Scientist: A tyrosine near the target's C-terminus stands out at this site, with arginines close by. The protein is StyB, the NADH-dependent flavin reductase subunit of styrene monooxygenase.

Target: MQRASPASFREAASRFATGVTVLTALDEHGRVCGMTANSFVTVSLSPPTVLVSVKPGRVHRAISATGRYCVNVLPDHGRELSRHFASQPNTGATPDCEIVDGLPRLQGCLAYFACEVIQYVDVSDHTLIIAEVSTCDHRDTTPLVFFSSRYHRGAGVPVER

Starting binder: RPLTPTDQADIDAAEDILDQANELLDEAGDDEELREEIIEAFEDQKDRLIMDGGIDRDDNEELRRVIREGREEIARRR

Backbone model:
């Protein structure tokens, strides 16, 4: 077994298929900000609890100031939306979204989680943000999936009996 | 803000992704379908770096510069 390096760790981690989420919040000026993330974890059903891992930045500051954010789970056609909040330069343009109960929601997502932070845990230069989910919603559609360094549309067919 | 060791590793990874894309494009020659696949993989790998790293696009200006310049370089090879 090989000693873990940043490169070998990234390659191994890429084999764990994930959905794609965008974390959204209102910044200190009331403007929508967001970041693409694949670290989203459901922690507990009761109370309903989730976790994300983030580095310092605008979204981290917005969440820290209010204690609230939204998780937007991207649908199978959401590659450009994912790219917008990941690697695209921020030109100030905001994708179609609406404010629901004080939180930005991106239109067309297959699930939403309204989150209220209960704990911050610093790990190196990342913060684990642990939050209780106050409300959530979903739609019956197919997800954007990330696996082996590529976006994929949908989760494929269910495993046969 | 000052760069951390993980920020530097992210910058190094972005440069490696670009180097790999350039090597593959050199090898692909005039094969238009293969070249397009290489370019799309390059774009997706940049997004992986950001997502895996929990990186905010409004942070880390040096990484943003490296990503932007790499995208422009690959675009000239399309």
């Amino acid at each position: 077994m090989q000693r873990a390096s940043p490169a070998s760790f990234r390659e191994a981690a890429s084999r764990f298929a994930t959905g794609v989420t965008v974390l959204t919040a209102l910044d200190e000026h009331g403007r929508v900000c967001g970041m693409t993330a694949n670290s989203f974890v459901t922690v507990s059903l009761s109370p309903p609890t989730v976790l994300v891992s983030v580095k310092p930045g605008r979204v981290h500051r917005a969440i820290s100031a209010t204690g609230r954010y939204c998780v937007n789970v991207l649908p199978d056609h959401g590659r450009e939306l994912s790219r917008h909040f990941a690697s695209q330069p921020n030109t100030g343009a905001t994708p179609d979204c609406e404010i629901v109960d004080g939180l930005p929601r991106l239109q067309g997502c297959l699930a939403y989680f309204a989150c209220e932070v209960i704990q911050y845990v610093d790990v190196s230069d990342h913060t684990l943000i642990i939050a209780e989910v106050s409300t959530c919603d979903h739609r019956d559609t197919t997800p954007l999936v990330f696996f082996s360094s590529r976006y994929h549309r949908g989760a494929g067919v269910p495993v046969e009996r | 803000r000052p760069l951390t060791p993980t920020d530097q590793a992210d910058i190094d990874a972005a440069e490696d992704i670009l180097d790999q894309a350039n090597e593959l494009l050199d090898e692909a020659g005039d094969d238009e379908e293969l070249r397009e696949e290489i370019i799309e993989a390059f774009e997706d790998q940049k997004d992986r770096l950001i997502m895996d790293g929990g990186i905010d696009r409004d942070d880390n200006e040096e990484l943003r510069r490296v990503i932007r310049e790499g995208r422009e370089e690959i675009a000239r090879r399309r």

Where does the binder sit?

Colleague: Its second helix lies against that tyrosine, target Y151, and nearby R83 and R150. Its first helix approaches target K55, and the loop after its second helix reaches target R58. All structures and binding effects here are computed predictions, not experimental findings.

Scientist: What does T6->S + R57->P do, in the first helix and that loop?

Colleague: It ranks about level with the start, which remains the working design. Serine keeps the hydrogen bond to target D125 and adds one to K55. Proline gives up arginine's bonding to target H84 and leans on Q88 instead. Gains and losses may cancel.

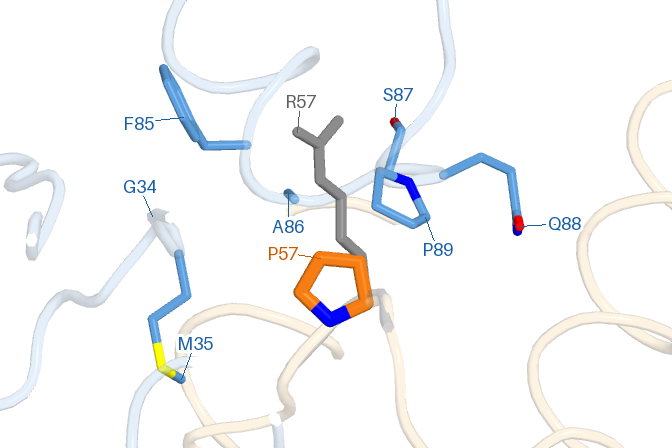
R57->P near target F85, A86 and Q88, with old side chains gray, new ones orange and target residues blue. Dashes in these pictures mark polar contacts in a single prediction; a bond that most other predictions lack is treated as absent in the text.

Scientist: And D47->L + M51->K in the second helix?

Colleague: That scores far below the start, with no reliable placement. Binder D47 normally forms a salt bridge with target R83, while M51 nestles among target V20, F146 and Y151. Removing an ion pair and pushing a charge into a hydrophobic patch could both hurt.

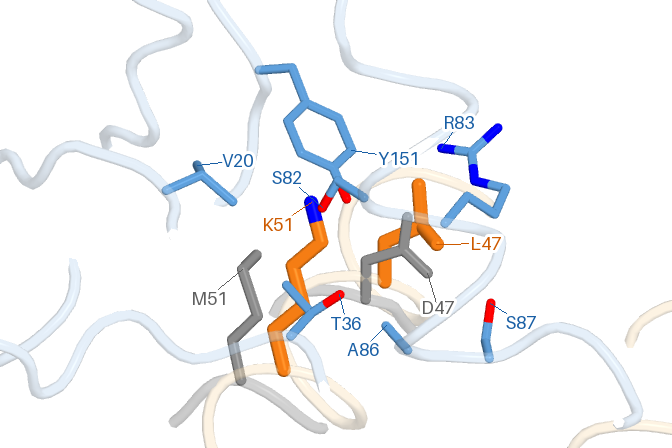
M51->K + D47->L overlaid on the earlier pose, near target V20, R83 and Y151.

Scientist: What about R1->E + D56->Q + R71->F?

Colleague: Predicted affinity is far lower, and the docking is uncertain. Originally, the binder's terminal R1 touches target P56, loop residue D56 bonds to the backbone of target R58 and V59, and third-helix R71 bonds to target S87. Any of these could be missed.

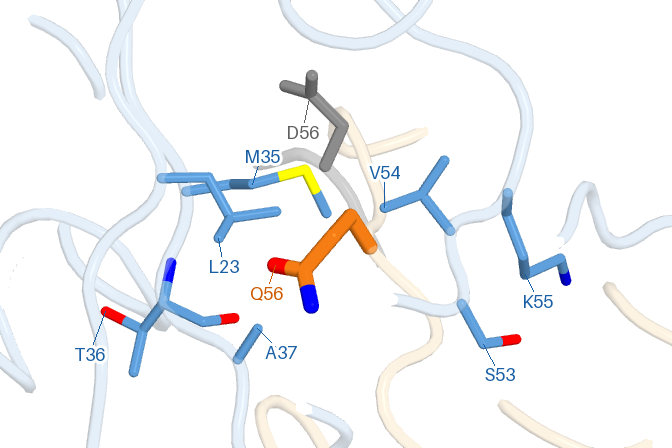
D56->Q overlaid on the earlier pose, near target M35, V54 and K55.

Scientist: How does T6->S + L49->I + D52->A fare?

Colleague: It ranks better and becomes the working design. Binder S6 bonds to target K55 in place of D125. On the second helix, I49 has no lasting target contact, and A52 loses aspartate's hydrogen bond to target N38. Shedding a charge beside the hydrophobic patch may help, but no substitution is isolated.

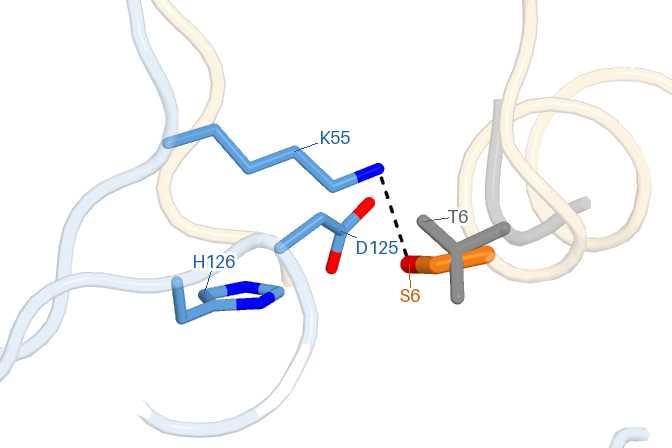
T6->S beside target K55, D125 and H126.

Scientist: Then D7->N + D10->Q + D56->H?

Colleague: The modelled interface deteriorates sharply and the binder shifts pose. First-helix D7 and D10 lose their salt bridges to target K55, the amides settling near H60 and P56. Histidine's backbone bonds to target K55, abandoning aspartate's hold on R58 and V59. Those carboxylates may help set the orientation.

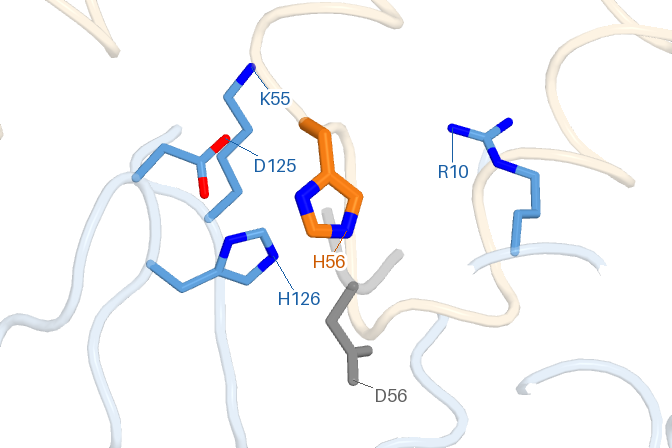
D56->H with the old binder overlaid on the new pose, near target K55, D125 and H126.

Scientist: What comes of M51->I + D58->E?

Colleague: Predicted affinity is higher, so both are carried forward. Isoleucine keeps target T36, A37, N38 and F146, trading V20 and Y151 for A86. In the loop, the longer glutamate retains the salt bridge with target R58 and reaches P89. A less flexible hydrophobe or the extra reach could be responsible.

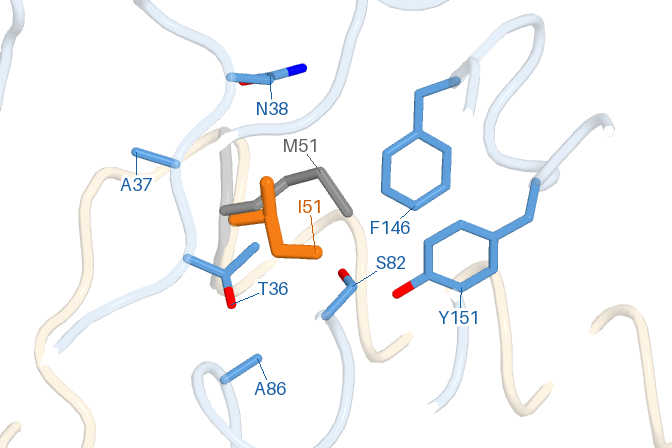
M51->I among target T36, N38, A86 and F146.

Scientist: And I55->Y + R71->I?

Colleague: The ranking is essentially unchanged, and neither is kept. The loop tyrosine lies against target K55 and bonds to it, where isoleucine only grazed it, but binder S6 and D10 lose that lysine. It looks like an exchange of partners. Binder position 71 has no persistent contact either way.

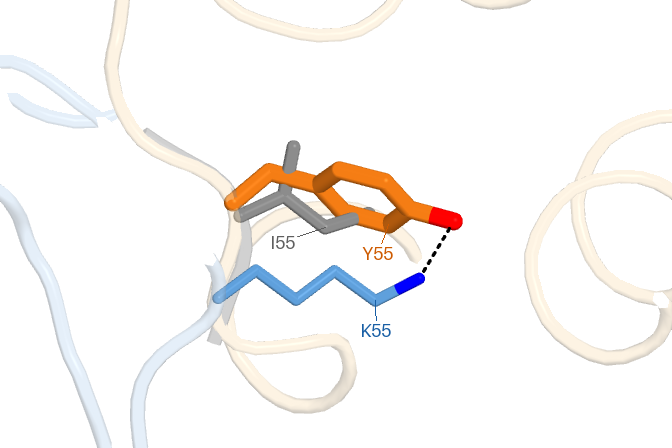
I55->Y beside target K55.

Scientist: What happens with I50->V + R64->F + R71->I?

Colleague: It scores far below the working design, without a dependable pose. Second-helix I50 normally rests on target A86, and third-helix R64 bonds to that residue's backbone. Phenylalanine cannot donate that bond, and valine offers less surface. R71->I is less suspect, having appeared in a neutral variant.

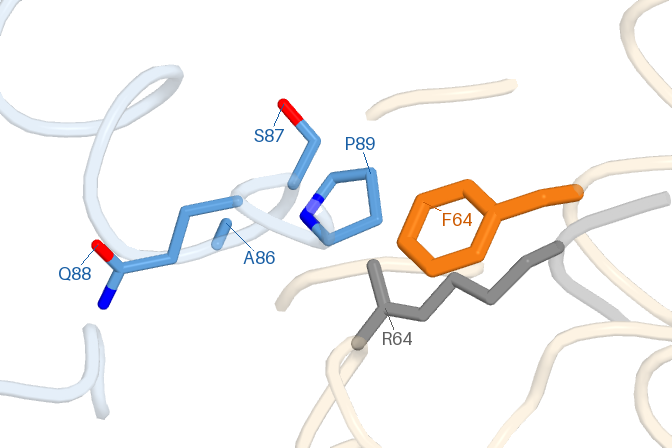
R64->F near target A86, S87 and Q88.

Scientist: How about Q45->A + D47->A + I50->V, all on the second helix?

Colleague: This ranks far worse, and its placement is unresolved. Binder Q45 only brushes target S149, whereas D47 pairs with target R83 and bonds to Y151. Losing that carboxylate is a plausible cause, though trimming the contact with target A86 may contribute.

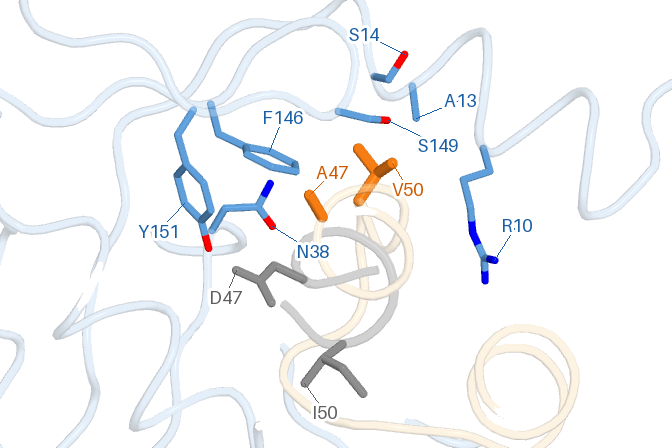
D47->A + I50->V, with target N38, F146, S149 and Y151.

Scientist: And R1->A + D47->L?

Colleague: Predicted affinity is lower. Alanine lets go of target P56. Leucine still lies against target R83 and Y151 but makes neither the salt bridge nor the hydrogen bond, suggesting that filling the space is not enough.

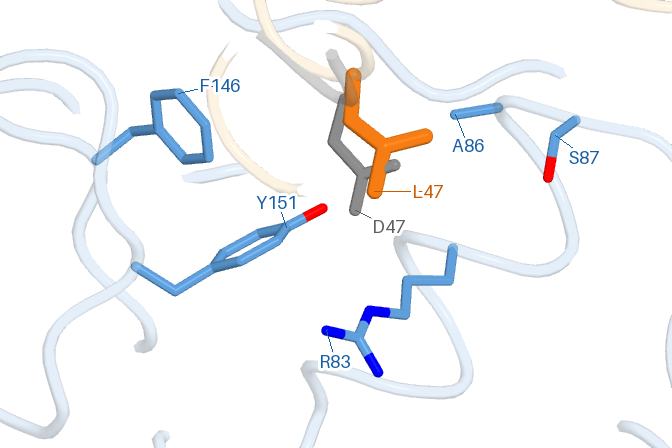
D47->L beside target R83 and Y151.

Scientist: What does E43->L + D47->A + R71->I give?

Colleague: The modelled interface deteriorates greatly. Second-helix position 43 skims target R83 before and after, and binder I71 finds target P89. Binder A47 touches only target Y151, so the missing carboxylate again seems the likeliest problem.

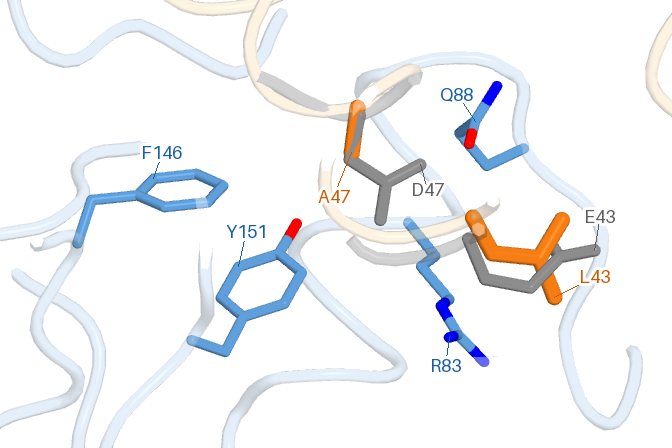
D47->A + E43->L near target R83 and Y151.

Scientist: Then E43->L + K46->A + I50->V?

Colleague: It scores about the same and is not adopted. Binder L43 remains marginal, second-helix A46 removes a positive charge near target R83, and V50 still meets target A86. Tolerance here points toward the substitutions at binder D47 and R64 in the earlier variants containing E43->L or I50->V.

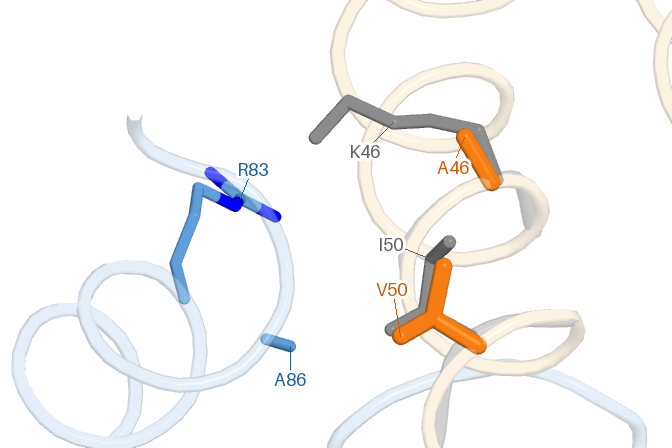
I50->V + K46->A near target R83 and A86.

Scientist: What about D56->N + R68->L?

Colleague: The variant ranks much worse. Asparagine resembles aspartate in shape, yet loses the backbone bonds to target R58 and V59, perhaps because backbone NH groups favor a charged acceptor. Third-helix R68 gives up only a faint contact with target Q88, so the loop substitution is the stronger suspect.

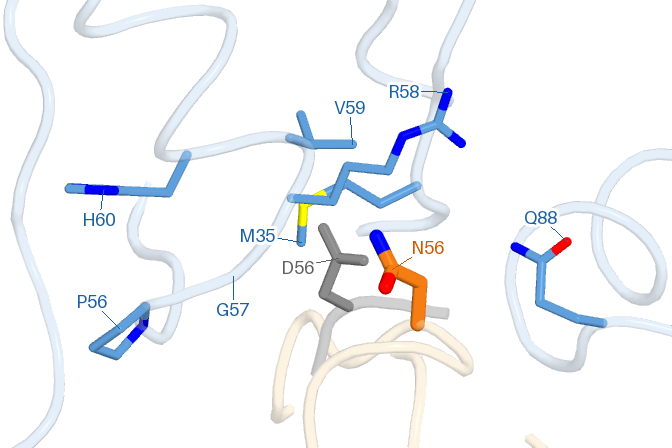
D56->N near target G57, R58 and V59.

Scientist: And G54->M + R64->Q?

Colleague: Predicted affinity is much lower. The loop methionine keeps glycine's backbone bond with target K55 and adds contact with S39, S53 and H126. Glutamine loses arginine's bond to target A86, and binder I51 slips off that residue too. Either the added bulk or the shorter reach may unsettle the fit.

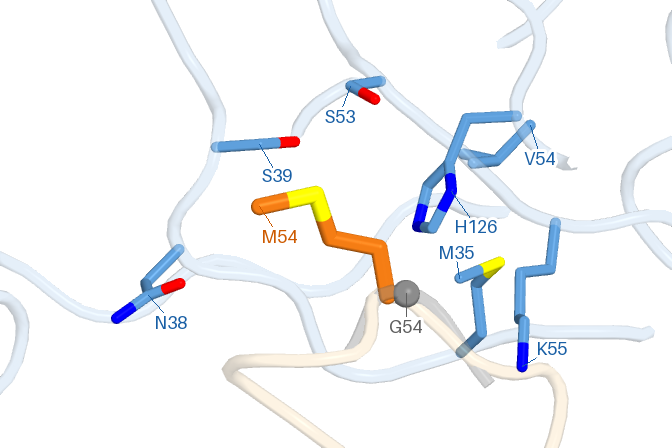
G54->M among target S39, S53, K55 and H126.

Scientist: How does I51->Y + A52->T do?

Colleague: It scores far below the working design, and no trustworthy pose emerges. Binder I51 fits between target T36, N38, A86 and F146, where tyrosine may be too large. Threonine also puts a branched side chain where alanine only grazes target N38.

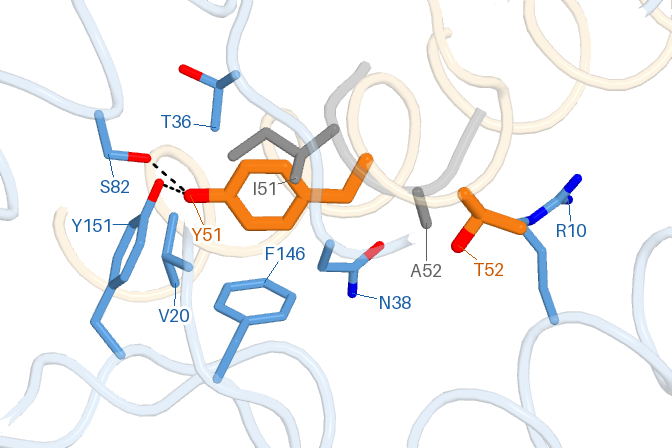
I51->Y + A52->T near target T36, N38 and F146.

Scientist: What of I50->R + I55->K?

Colleague: That ranks far worse, with no convincing docking. Binder I50 covers target A86, and binder I55 lies near target M35 and K55. Both become positive beside a surface already rich in arginine and lysine, so repulsion is plausible.

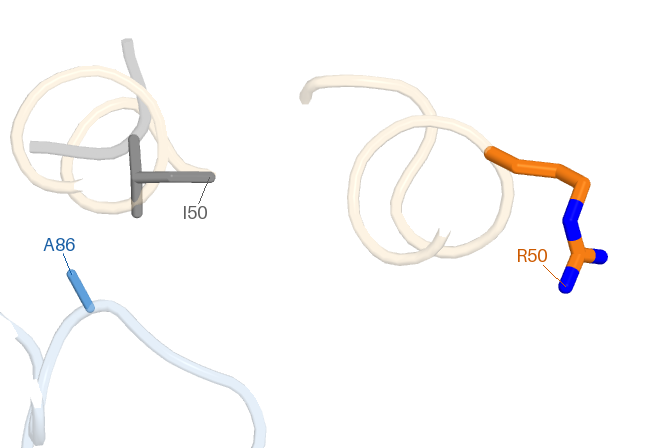
I50->R overlaid on the earlier pose, beside target A86.

Scientist: And G54->R + I55->M + D56->S in the loop?

Colleague: Predicted affinity is far lower, with the pose in doubt. Arginine brings bulk and positive charge where glycine bonds to the backbone of target K55. Serine removes the carboxylate holding target R58 and V59. Methionine replaces only light contacts, though the effects cannot be separated.

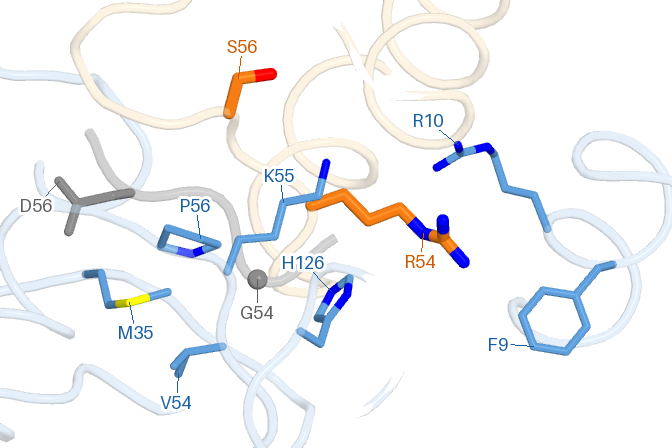
G54->R + D56->S near target V54, K55, P56 and H126.

Scientist: What follows from D7->N + A41->S?

Colleague: The modelled interface deteriorates markedly. Binder N7 offers target K55 a hydrogen bond in place of a salt bridge, while second-helix S41 still touches target R150. The lost charge may matter, but these modest contact changes do not fully explain the drop.

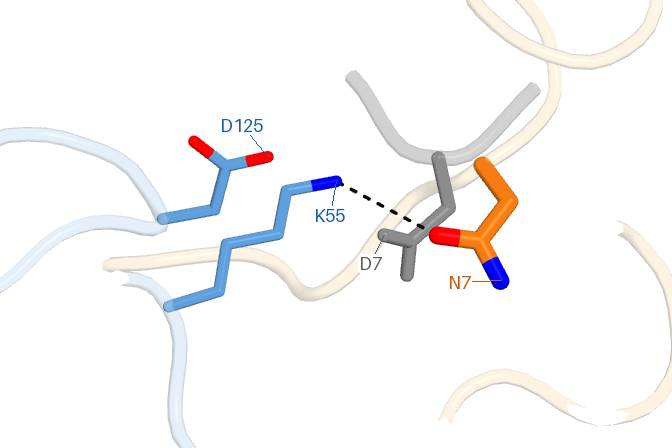
D7->N beside target K55 and D125.

Scientist: Which design comes out best overall?

Colleague: The one carrying T6->S + L49->I + M51->I + D52->A + D58->E. It ranks far better than the start, and its interface is predicted with confidence.

Final binder: RPLTPSDQADIDAAEDILDQANELLDEAGDDEELREEIIEAFEDQKDRIIIAGGIDREDNEELRRVIREGREEIARRR

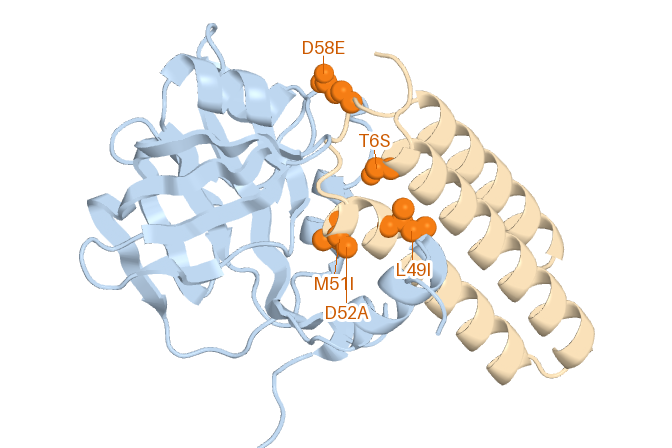
The final complex, with the target pale blue, the binder pale orange and side chains that differ from the start as orange spheres.

Scientist: So what does this target want from a binder?

Colleague: The predictions favor carboxylates around a compact hydrophobic center. Binder D47 meets target R83 and Y151, binder D56 holds the backbone of target R58 and V59, and binder D7 and D10 pair with target K55. Binder D44, never varied, bridges target R83 and R150, while E58 pairs with target R58.

In the center, they favor isoleucine at binder 51 against target T36 and F146, isoleucine or valine at 50 against target A86, and alanine at 52. Glycine at binder 54 and arginine at 64, both bonding to target backbone, look worth keeping.

Since substitutions come in groups, each assignment is an inference. The patterns to avoid are neutralizing binder D7, D47 or D56, even with a similar amide, and adding bulk or positive charge at binder positions 50, 51 and 54.